# An antibody Fv against a HicB-like antitoxin

The target is a bacterial protein containing a HicB-like antitoxin domain, of the kind found in toxin-antitoxin systems. Its site combines histidine-bearing strands, adjoining loops and a helical surface of acidic and hydrophobic side chains.

Target sequence: MSSLQTTLFNYTVIFEPELDGGYHVFCPMLQGCHSQGDSFEEALANITEAMELYLDSLLADEEPIPE

Starting Fv: VH: QVQLQQSGPRLVRPSQTLSLTCAISGDSITSGSAYWSWIRQSPSRGLEWLGRTLVSYRVSNDYAVSVKSRITVNPDTSRNQFTLQLNSVTPEDTALYYCAREPVFTRRSEEQALEYWGQGTLVTVSS VL: QSALTQPASVSGSPGQSITISCTGTSSDIGRGHYVNWYQQHPDKAPKVLLYEVNKRPSGVSSRFSGSKSGNTASLTISGLQAEDQADYHCSSFKTPVHWVFGGGTKLTVL

Modelled complex:
Amino acid sequence: MSSLQTTLFNYTVIFEPELDGGYHVFCPMLQGCHSQGDSFEEALANITEAMELYLDSLLADEEPIPE
Amino acid sequence: QVQLQQSGPRLVRPSQTLSLTCAISGDSITSGSAYWSWIRQSPSRGLEWLGRTLVSYRVSNDYAVSVKSRITVNPDTSRNQFTLQLNSVTPEDTALYYCAREPVFTRRSEEQALEYWGQGTLVTVSS
Amino acid sequence: QSALTQPASVSGSPGQSITISCTGTSSDIGRGHYVNWYQQHPDKAPKVLLYEVNKRPSGVSSRFSGSKSGNTASLTISGLQAEDQADYHCSSFKTPVHWVFGGGTKLTVL
Repeated sequence: MSSLQTTLFNYTVIFEPELDGGYHVFCPMLQGCHSQGDSFEEALANITEAMELYLDSLLADEEPIPE
Repeated sequence: QVQLQQSGPRLVRPSQTLSLTCAISGDSITSGSAYWSWIRQSPSRGLEWLGRTLVSYRVSNDYAVSVKSRITVNPDTSRNQFTLQLNSVTPEDTALYYCAREPVFTRRSEEQALEYWGQGTLVTVSS
Repeated sequence: QSALTQPASVSGSPGQSITISCTGTSSDIGRGHYVNWYQQHPDKAPKVLLYEVNKRPSGVSSRFSGSKSGNTASLTISGLQAEDQADYHCSSFKTPVHWVFGGGTKLTVL
């Protein structure tokens, strides 16, 4: 029976207001991880999923998780 | 509606730099809603994503591992265009080069497809 | 080498159905719903045919359908027509950072 280990990561996301309303959003620690949304809540949901996909791909490829 | 128009030389000698330009109309390179990408196509490799640039409050670039040491993608915000520079080319770099609009990720997957492409530029690398 | 494997060619007669496969790995095709198909006629840029495995953009005929099982995605074209003769490319989104493509399939309509 293998033991289960969990590591919590705190990643900063940056919201950049757009002139038309809404936000561009990205995670600086994850190169290339950008999204956007028409509202703060939509942009947050979108970048959250983008980050999950990014991290899942790193884990699947057995690559280091940035800290 | 977004349109991408390519320009640049079609013949490049080995060891020189391949340089192509893609002009954007119907969207702004600084909108922050899309990356601006280069893709090439050859019979032996099919379609091959090369790299991209995103311009928002800053410039963010990503490059394919296969060309990372030789590639630069530069935005030109004053002309609403971006360029590909590929250094030290060999005949294996002979291909049909495309620019394309690559939307930033959103949960609406339709925006994750490459819908808008330039017309293509066949570049031959030969003596 | 392409990251995704497609047959080099497929052929069919008008009115038939054909299927083009696209096989990858658990880290691309197998990871989710980020599978796109592009149609490319001679001397033209690729055009989005399907996105998110099986969704059609406006203007794409319902004769085109997609599916995925494990690490293999499939494009099915029913009721083949002469204008379907083209190259077909699959792609997947491996992380939010880059696209991987199949080698392409040449469809000939006899």

All structures and binding outcomes here are computed predictions, not experimental measurements. Binder residues are marked HC (heavy chain) or LC (light chain), and unmarked residues are the target's. Numbering is sequential along each chain.

## LC T95S

LC T95, in CDR-L3, rests against S57. Introduced into the binder, serine improves the predicted affinity. It only grazes L53, Y54 and S57, so the contacts do not explain the gain. This mutant becomes the parent.

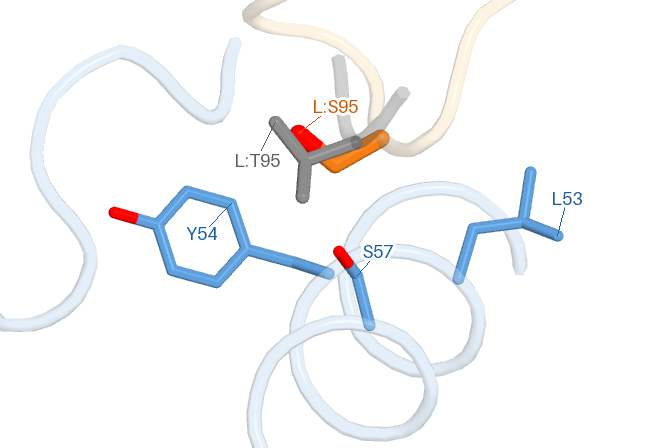
LC T95S beside L53, Y54 and S57, with the old side chain gray, the new one orange and target residues blue. Dashes in these pictures mark polar contacts in a single prediction; the discussion ignores those that don't recur across predictions.

## HC Y57R/N61L/R107N

HC Y57 contacts E16 and the P17 backbone, HC N61 makes a backbone hydrogen bond to Q31, and HC R107 lies along A45, N46 and E49, hydrogen-bonding to N46. With these mutations, binding is likely to be far poorer. HC N107 bonds to N46 and E49, and HC R108 gains salt bridges to D38 and E42. These apparently cannot offset the lost helix packing and bonds to P17 and Q31.

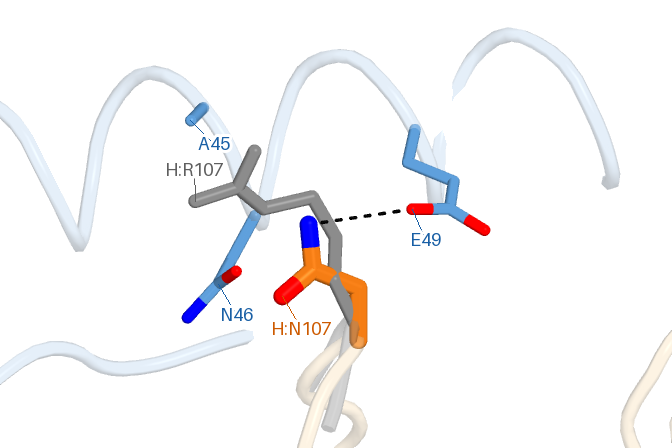
HC R107N beside A45, N46 and E49.

## HC S56R and LC R31F/Y34T

HC S56 hydrogen-bonds to E16, LC R31 to the L53 backbone and LC Y34 to E49; both LC residues also lean on L53. The mutant is predicted to engage the target far less strongly than the parent. No reliable binding geometry emerges, so the cause remains open.

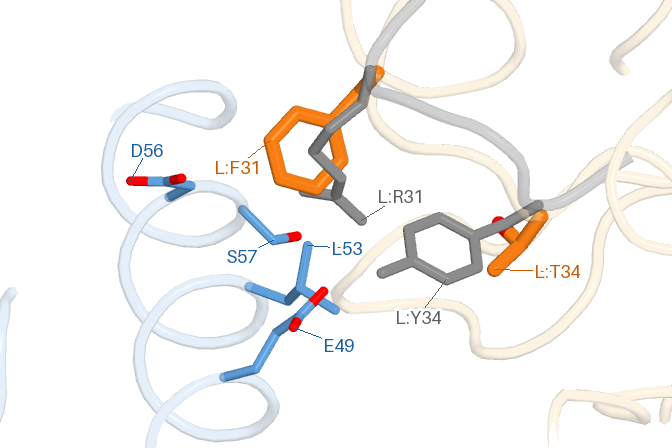
LC R31F/Y34T overlaid on the parent's pose, near E49, L53, D56 and S57.

## HC T106S/R107Q and LC Y34L

HC T106 sits against Q36, HC R107 spans A45, N46 and E49, and LC Y34 contacts E49 and L53. Together, the mutations severely compromise predicted affinity. The complex cannot be modelled with confidence, although shortening these side chains plausibly weakens their hold on strand and helix.

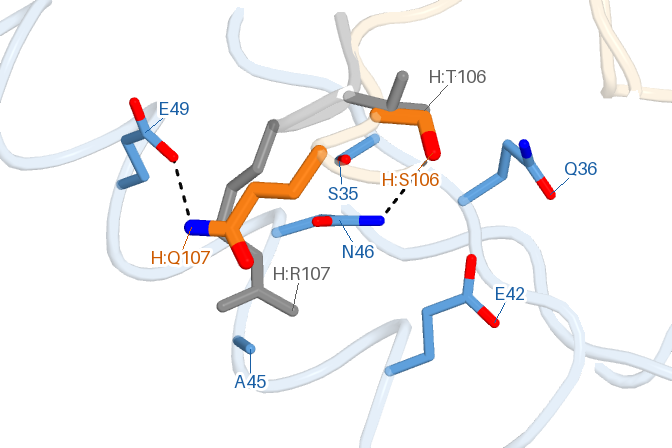
HC T106S/R107Q near Q36, A45, N46 and E49.

## HC S33L and LC Y34N/S95Y

HC S33 brushes Q36, LC S95 skims the helix, and LC Y34 bonds to E49 while covering L53. If all three are replaced, binding is likely to be much weaker. LC Y95 packs against L53 and S57, but HC L33 makes only glancing contact, LC N34 has no lasting partner, and HC R107 leaves A45. The new tyrosine seems not to compensate for the one removed.

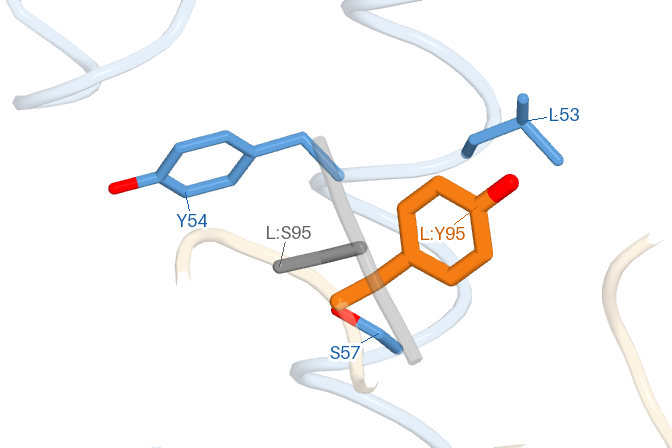
LC S95Y beside L53, Y54 and S57.

## HC L54Q

HC L54, in CDR-H2, nestles against H24 and H34. The glutamine mutant is expected to bind far less strongly than the parent. Its placement is uncertain, but this isolated change suggests that the histidine rings prefer a nonpolar neighbor to an amide that is costly to desolvate.

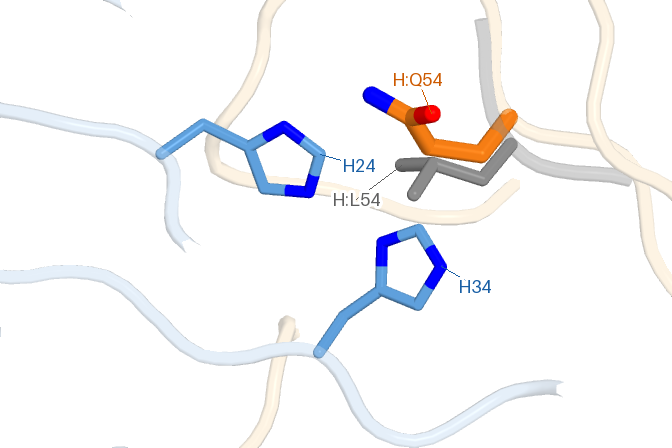
HC L54Q beside H24 and H34.

## HC R52K/S56G and LC Y34H

Each original residue makes a hydrogen bond: HC R52 to the backbone of target G32, HC S56 to E16, and LC Y34 to E49. The mutations sharply reduce computed affinity. All these bonds disappear, as does that between HC Y57 and P17. Lysine and histidine resemble the residues they replace but may lack the necessary reach.

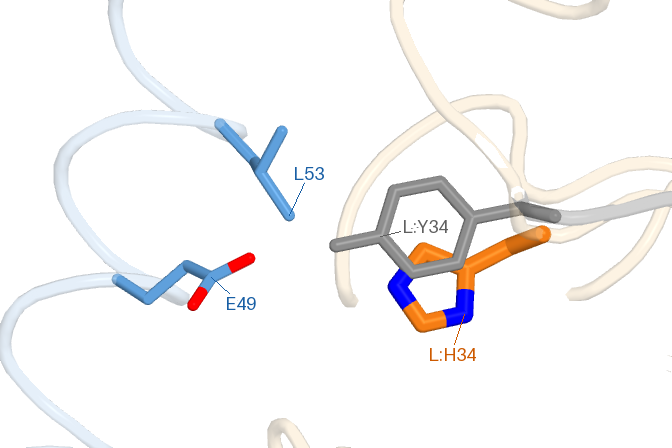
LC Y34H beside E49 and L53.

## HC S60N/R107F and LC S27P

HC S60 hydrogen-bonds to H34, HC R107 lies across the helix around N46, and LC S27 just reaches A60. With these changes, binding is likely to be poorer. HC N60 packs against H34 and LC P27 against A60, while HC F107 retains only a backbone bond to N46. Other contacts form at E16 and H24 and break at Q31 and G32, leaving no single cause apparent.

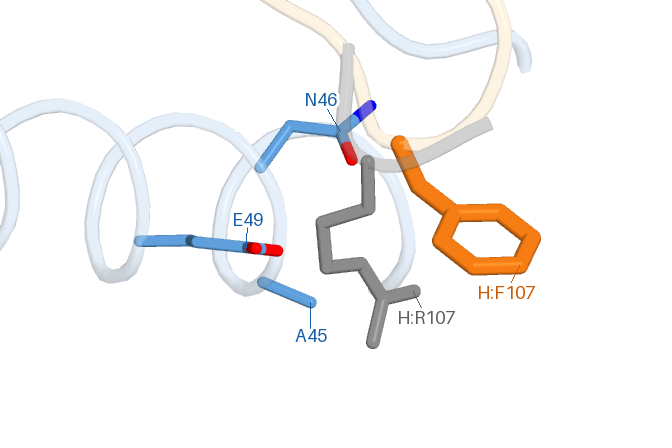
HC R107F beside A45, N46 and E49.

## HC R107N

Here HC R107, which packs along A45, N46 and E49, changes alone. The mutant is modelled as engaging the target much less strongly than the parent. Only the backbone bond to N46 survives, suggesting that a short polar side chain cannot supply the packing of arginine's aliphatic stem.

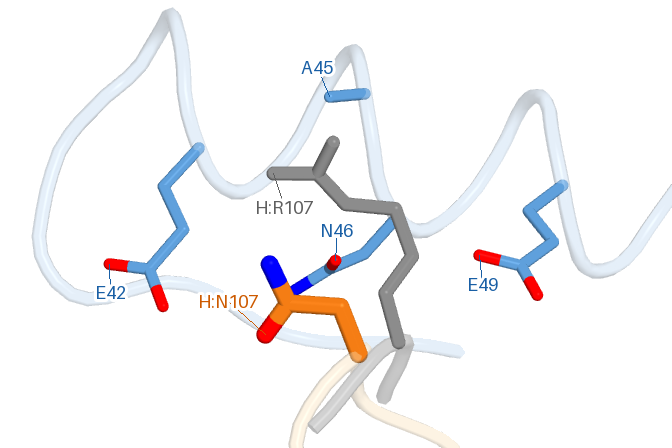
HC R107N near E42, A45, N46 and E49.

## HC G32S/V104I/T106R

HC G32 bonds through its backbone to H24, HC V104 rests on S35 and Q36, and HC T106 also meets Q36. Introduced together, the mutations greatly compromise predicted affinity. HC S32 loses the backbone bond, HC I104 packs against H34 instead, and HC R106 merely skims S35, Q36 and N46. The added bulk may unseat CDR-H3 in this combination.

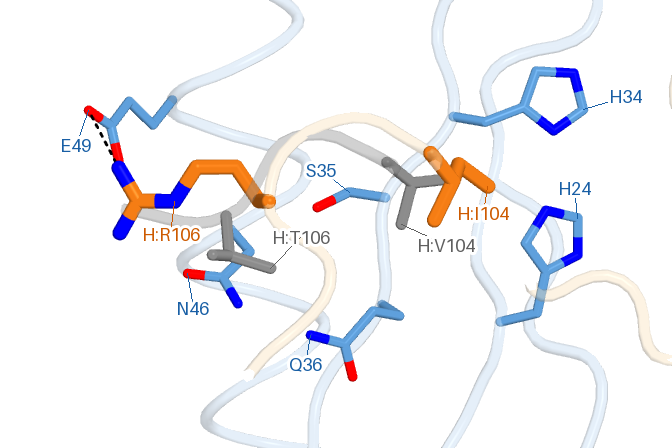
HC V104I/T106R near H34, S35, Q36 and N46.

## HC Y35H/F105K and LC R31F

HC Y35 contacts H34 and the backbone of target G32, while LC R31 holds L53. HC F105 covers E49, A50 and L53, its backbone bonding to S35. Once these are mutated, binding is likely to be far poorer. HC K105 keeps only S35 and A50, HC H35 loses the G32 bond, LC F31 moves to D56 and S57, and LC K94 loses its salt bridge to D61. Placing a charge on the nonpolar patch probably contributes.

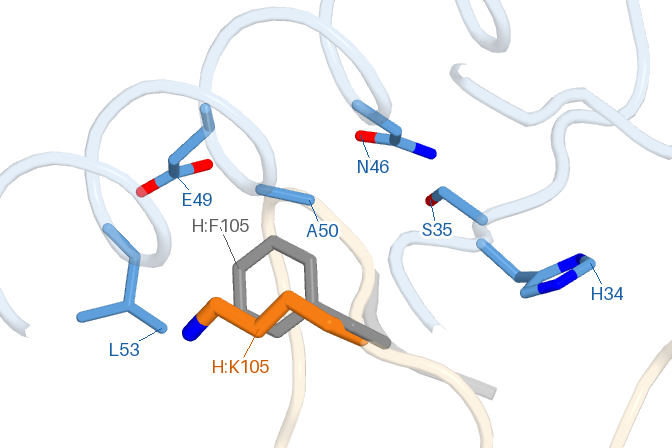
HC F105K near S35, E49, A50 and L53.

## HC S33V/S60V and LC R31F

HC S33 lightly touches Q36, HC S60 bonds to H34, and LC R31 bonds to the L53 backbone. This mutant is predicted to bind much more weakly than the parent. The new side chains cannot hydrogen-bond, but without a dependable model of the complex that explanation is tentative.

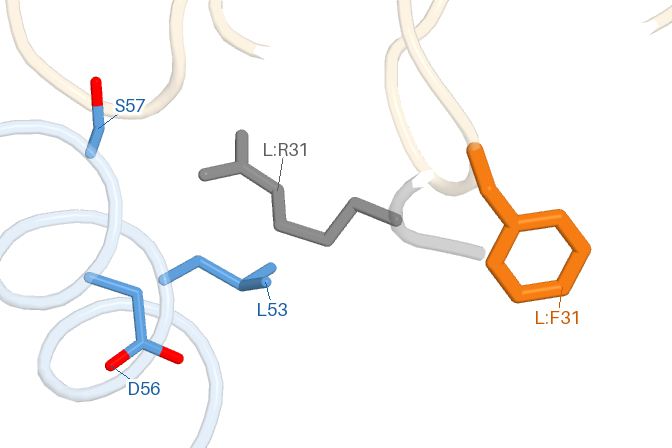
LC R31F beside L53, D56 and S57.

## HC T106L

HC T106, in CDR-H3, lies against Q36. Leucine alone gives a far lower computed affinity. The Fv finds no well-defined position, and one possibility is that a larger, wholly nonpolar side chain suits these polar surroundings poorly.

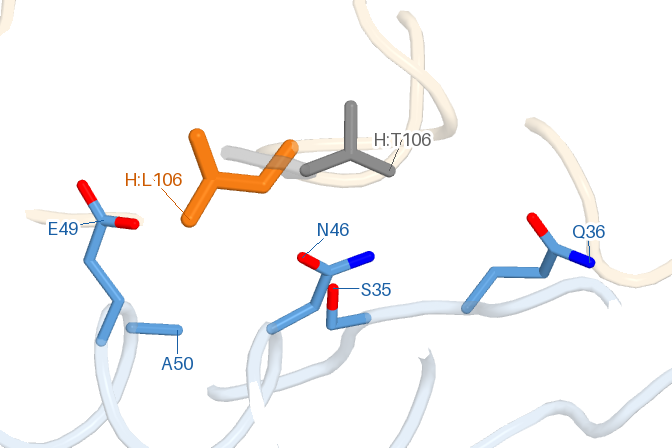
HC T106L near S35, Q36 and N46.

## HC G32S/T106R/R107P

In the parent, HC G32 bonds to H24, HC T106 meets Q36, and HC R107 covers A45, N46 and E49. If these mutations are made, binding is likely to be better, and the mutant becomes the new parent.

HC R106 runs along Q36 and G37 and forms salt bridges with D38 and E42. HC S32 hydrogen-bonds to E18 and, through its backbone, to H24 and Q36. HC P107 preserves packing against N46 and E49, although HC Y35 loses its contacts and HC L54 leaves H24. Since HC G32S/T106R fares badly alongside HC V104I, context matters: proline may shape the loop to aim the arginine, or retaining valine may let it settle.

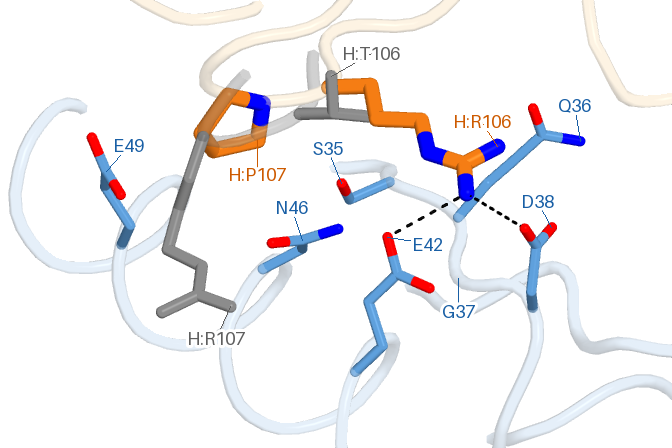
HC T106R/R107P near Q36, G37, D38, E42, N46 and E49.

## HC S33L/L54S/R106S

HC S33 grazes Q36, HC L54 rests on H34, and HC R106 pairs with D38 and E42. The mutant is expected to engage the target far less strongly than its parent. HC S106 bonds to Q36 but forfeits the salt bridges, HC S54 makes no persistent contact, and HC L33 only brushes E18. Lost charge pairing and lost leucine packing probably both matter.

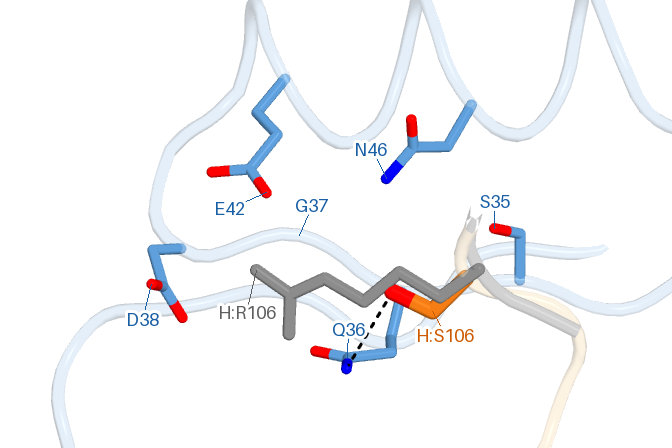
HC R106S beside Q36, G37, D38 and E42.

## HC R58D and LC F93L/P96V

HC R58 forms a salt bridge with E16 and touches F26, LC F93 has no stable target contact, and LC P96 covers A50, L53 and Y54. Introduced together, the mutations improve predicted affinity and are kept. LC V96 packs against C33, A50 and L53, while neither HC D58 nor LC L93 steadily engages the target. Elsewhere, HC V104 gains packing with Q36, HC R108 bonds to N46, and LC S27 bonds to S57. A better overall fit may outweigh the lost salt bridge, but no mutation can be credited alone.

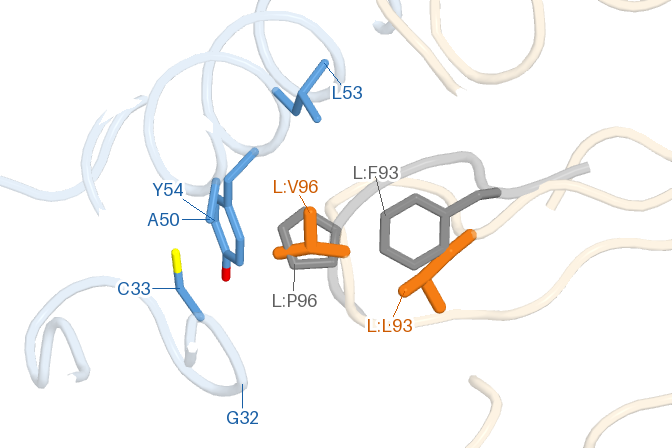
LC F93L/P96V shown with target residues G32, C33, A50, L53 and Y54.

## The resulting Fv

The best design carries HC G32S/R58D/T106R/R107P and LC F93L/T95S/P96V. It is predicted to bind far better than the starting Fv, with a confidently modelled interface.

Final Fv: VH: QVQLQQSGPRLVRPSQTLSLTCAISGDSITSSSAYWSWIRQSPSRGLEWLGRTLVSYDVSNDYAVSVKSRITVNPDTSRNQFTLQLNSVTPEDTALYYCAREPVFRPRSEEQALEYWGQGTLVTVSS VL: QSALTQPASVSGSPGQSITISCTGTSSDIGRGHYVNWYQQHPDKAPKVLLYEVNKRPSGVSSRFSGSKSGNTASLTISGLQAEDQADYHCSSLKSVVHWVFGGGTKLTVL

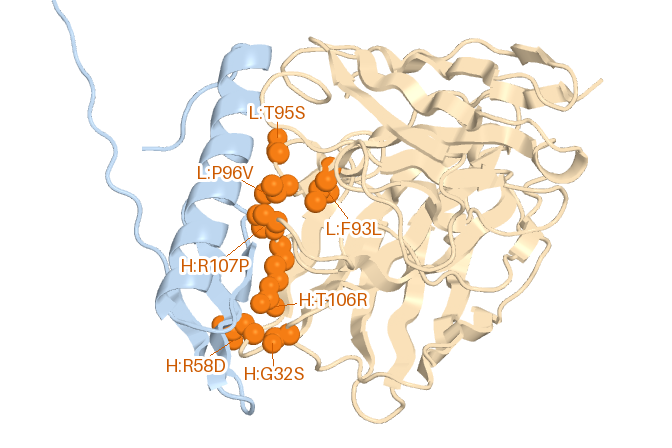
The final complex, with the target pale blue, the binder pale orange and side chains that differ from the start as orange spheres.

## What this target wants from a binder

The predictions favor a CDR-H3 that joins strand to helix. HC V104 lies on the strands, HC F105 supplies an aromatic ring for A50 and L53, and HC R106 and HC R108 meet the acidic D38, E42 and E49. Between those arginines, HC position 107 appears to need packing against the helix, which proline or arginine provides.

Around this center, the favored design uses nonpolar side chains at HC L54 against H34 and at LC V96 against C33, A50 and L53. Small serines suit HC positions 32 and 56, near E18 and E16, and LC position 95, near S57. Longer polar contacts run from HC R52 to the target's G32 backbone, LC Y34 to E49, and LC K94 to D61.

Single mutations argue most directly against HC L54Q, HC T106L and HC R107N. Replacing HC F105, LC R31 or LC Y34 is also disfavored, though only ever in combination with other changes. Neighboring CDR-H3 residues are best chosen together, since the same arginine is modelled as reaching the acidic patch in one loop sequence and missing it in another.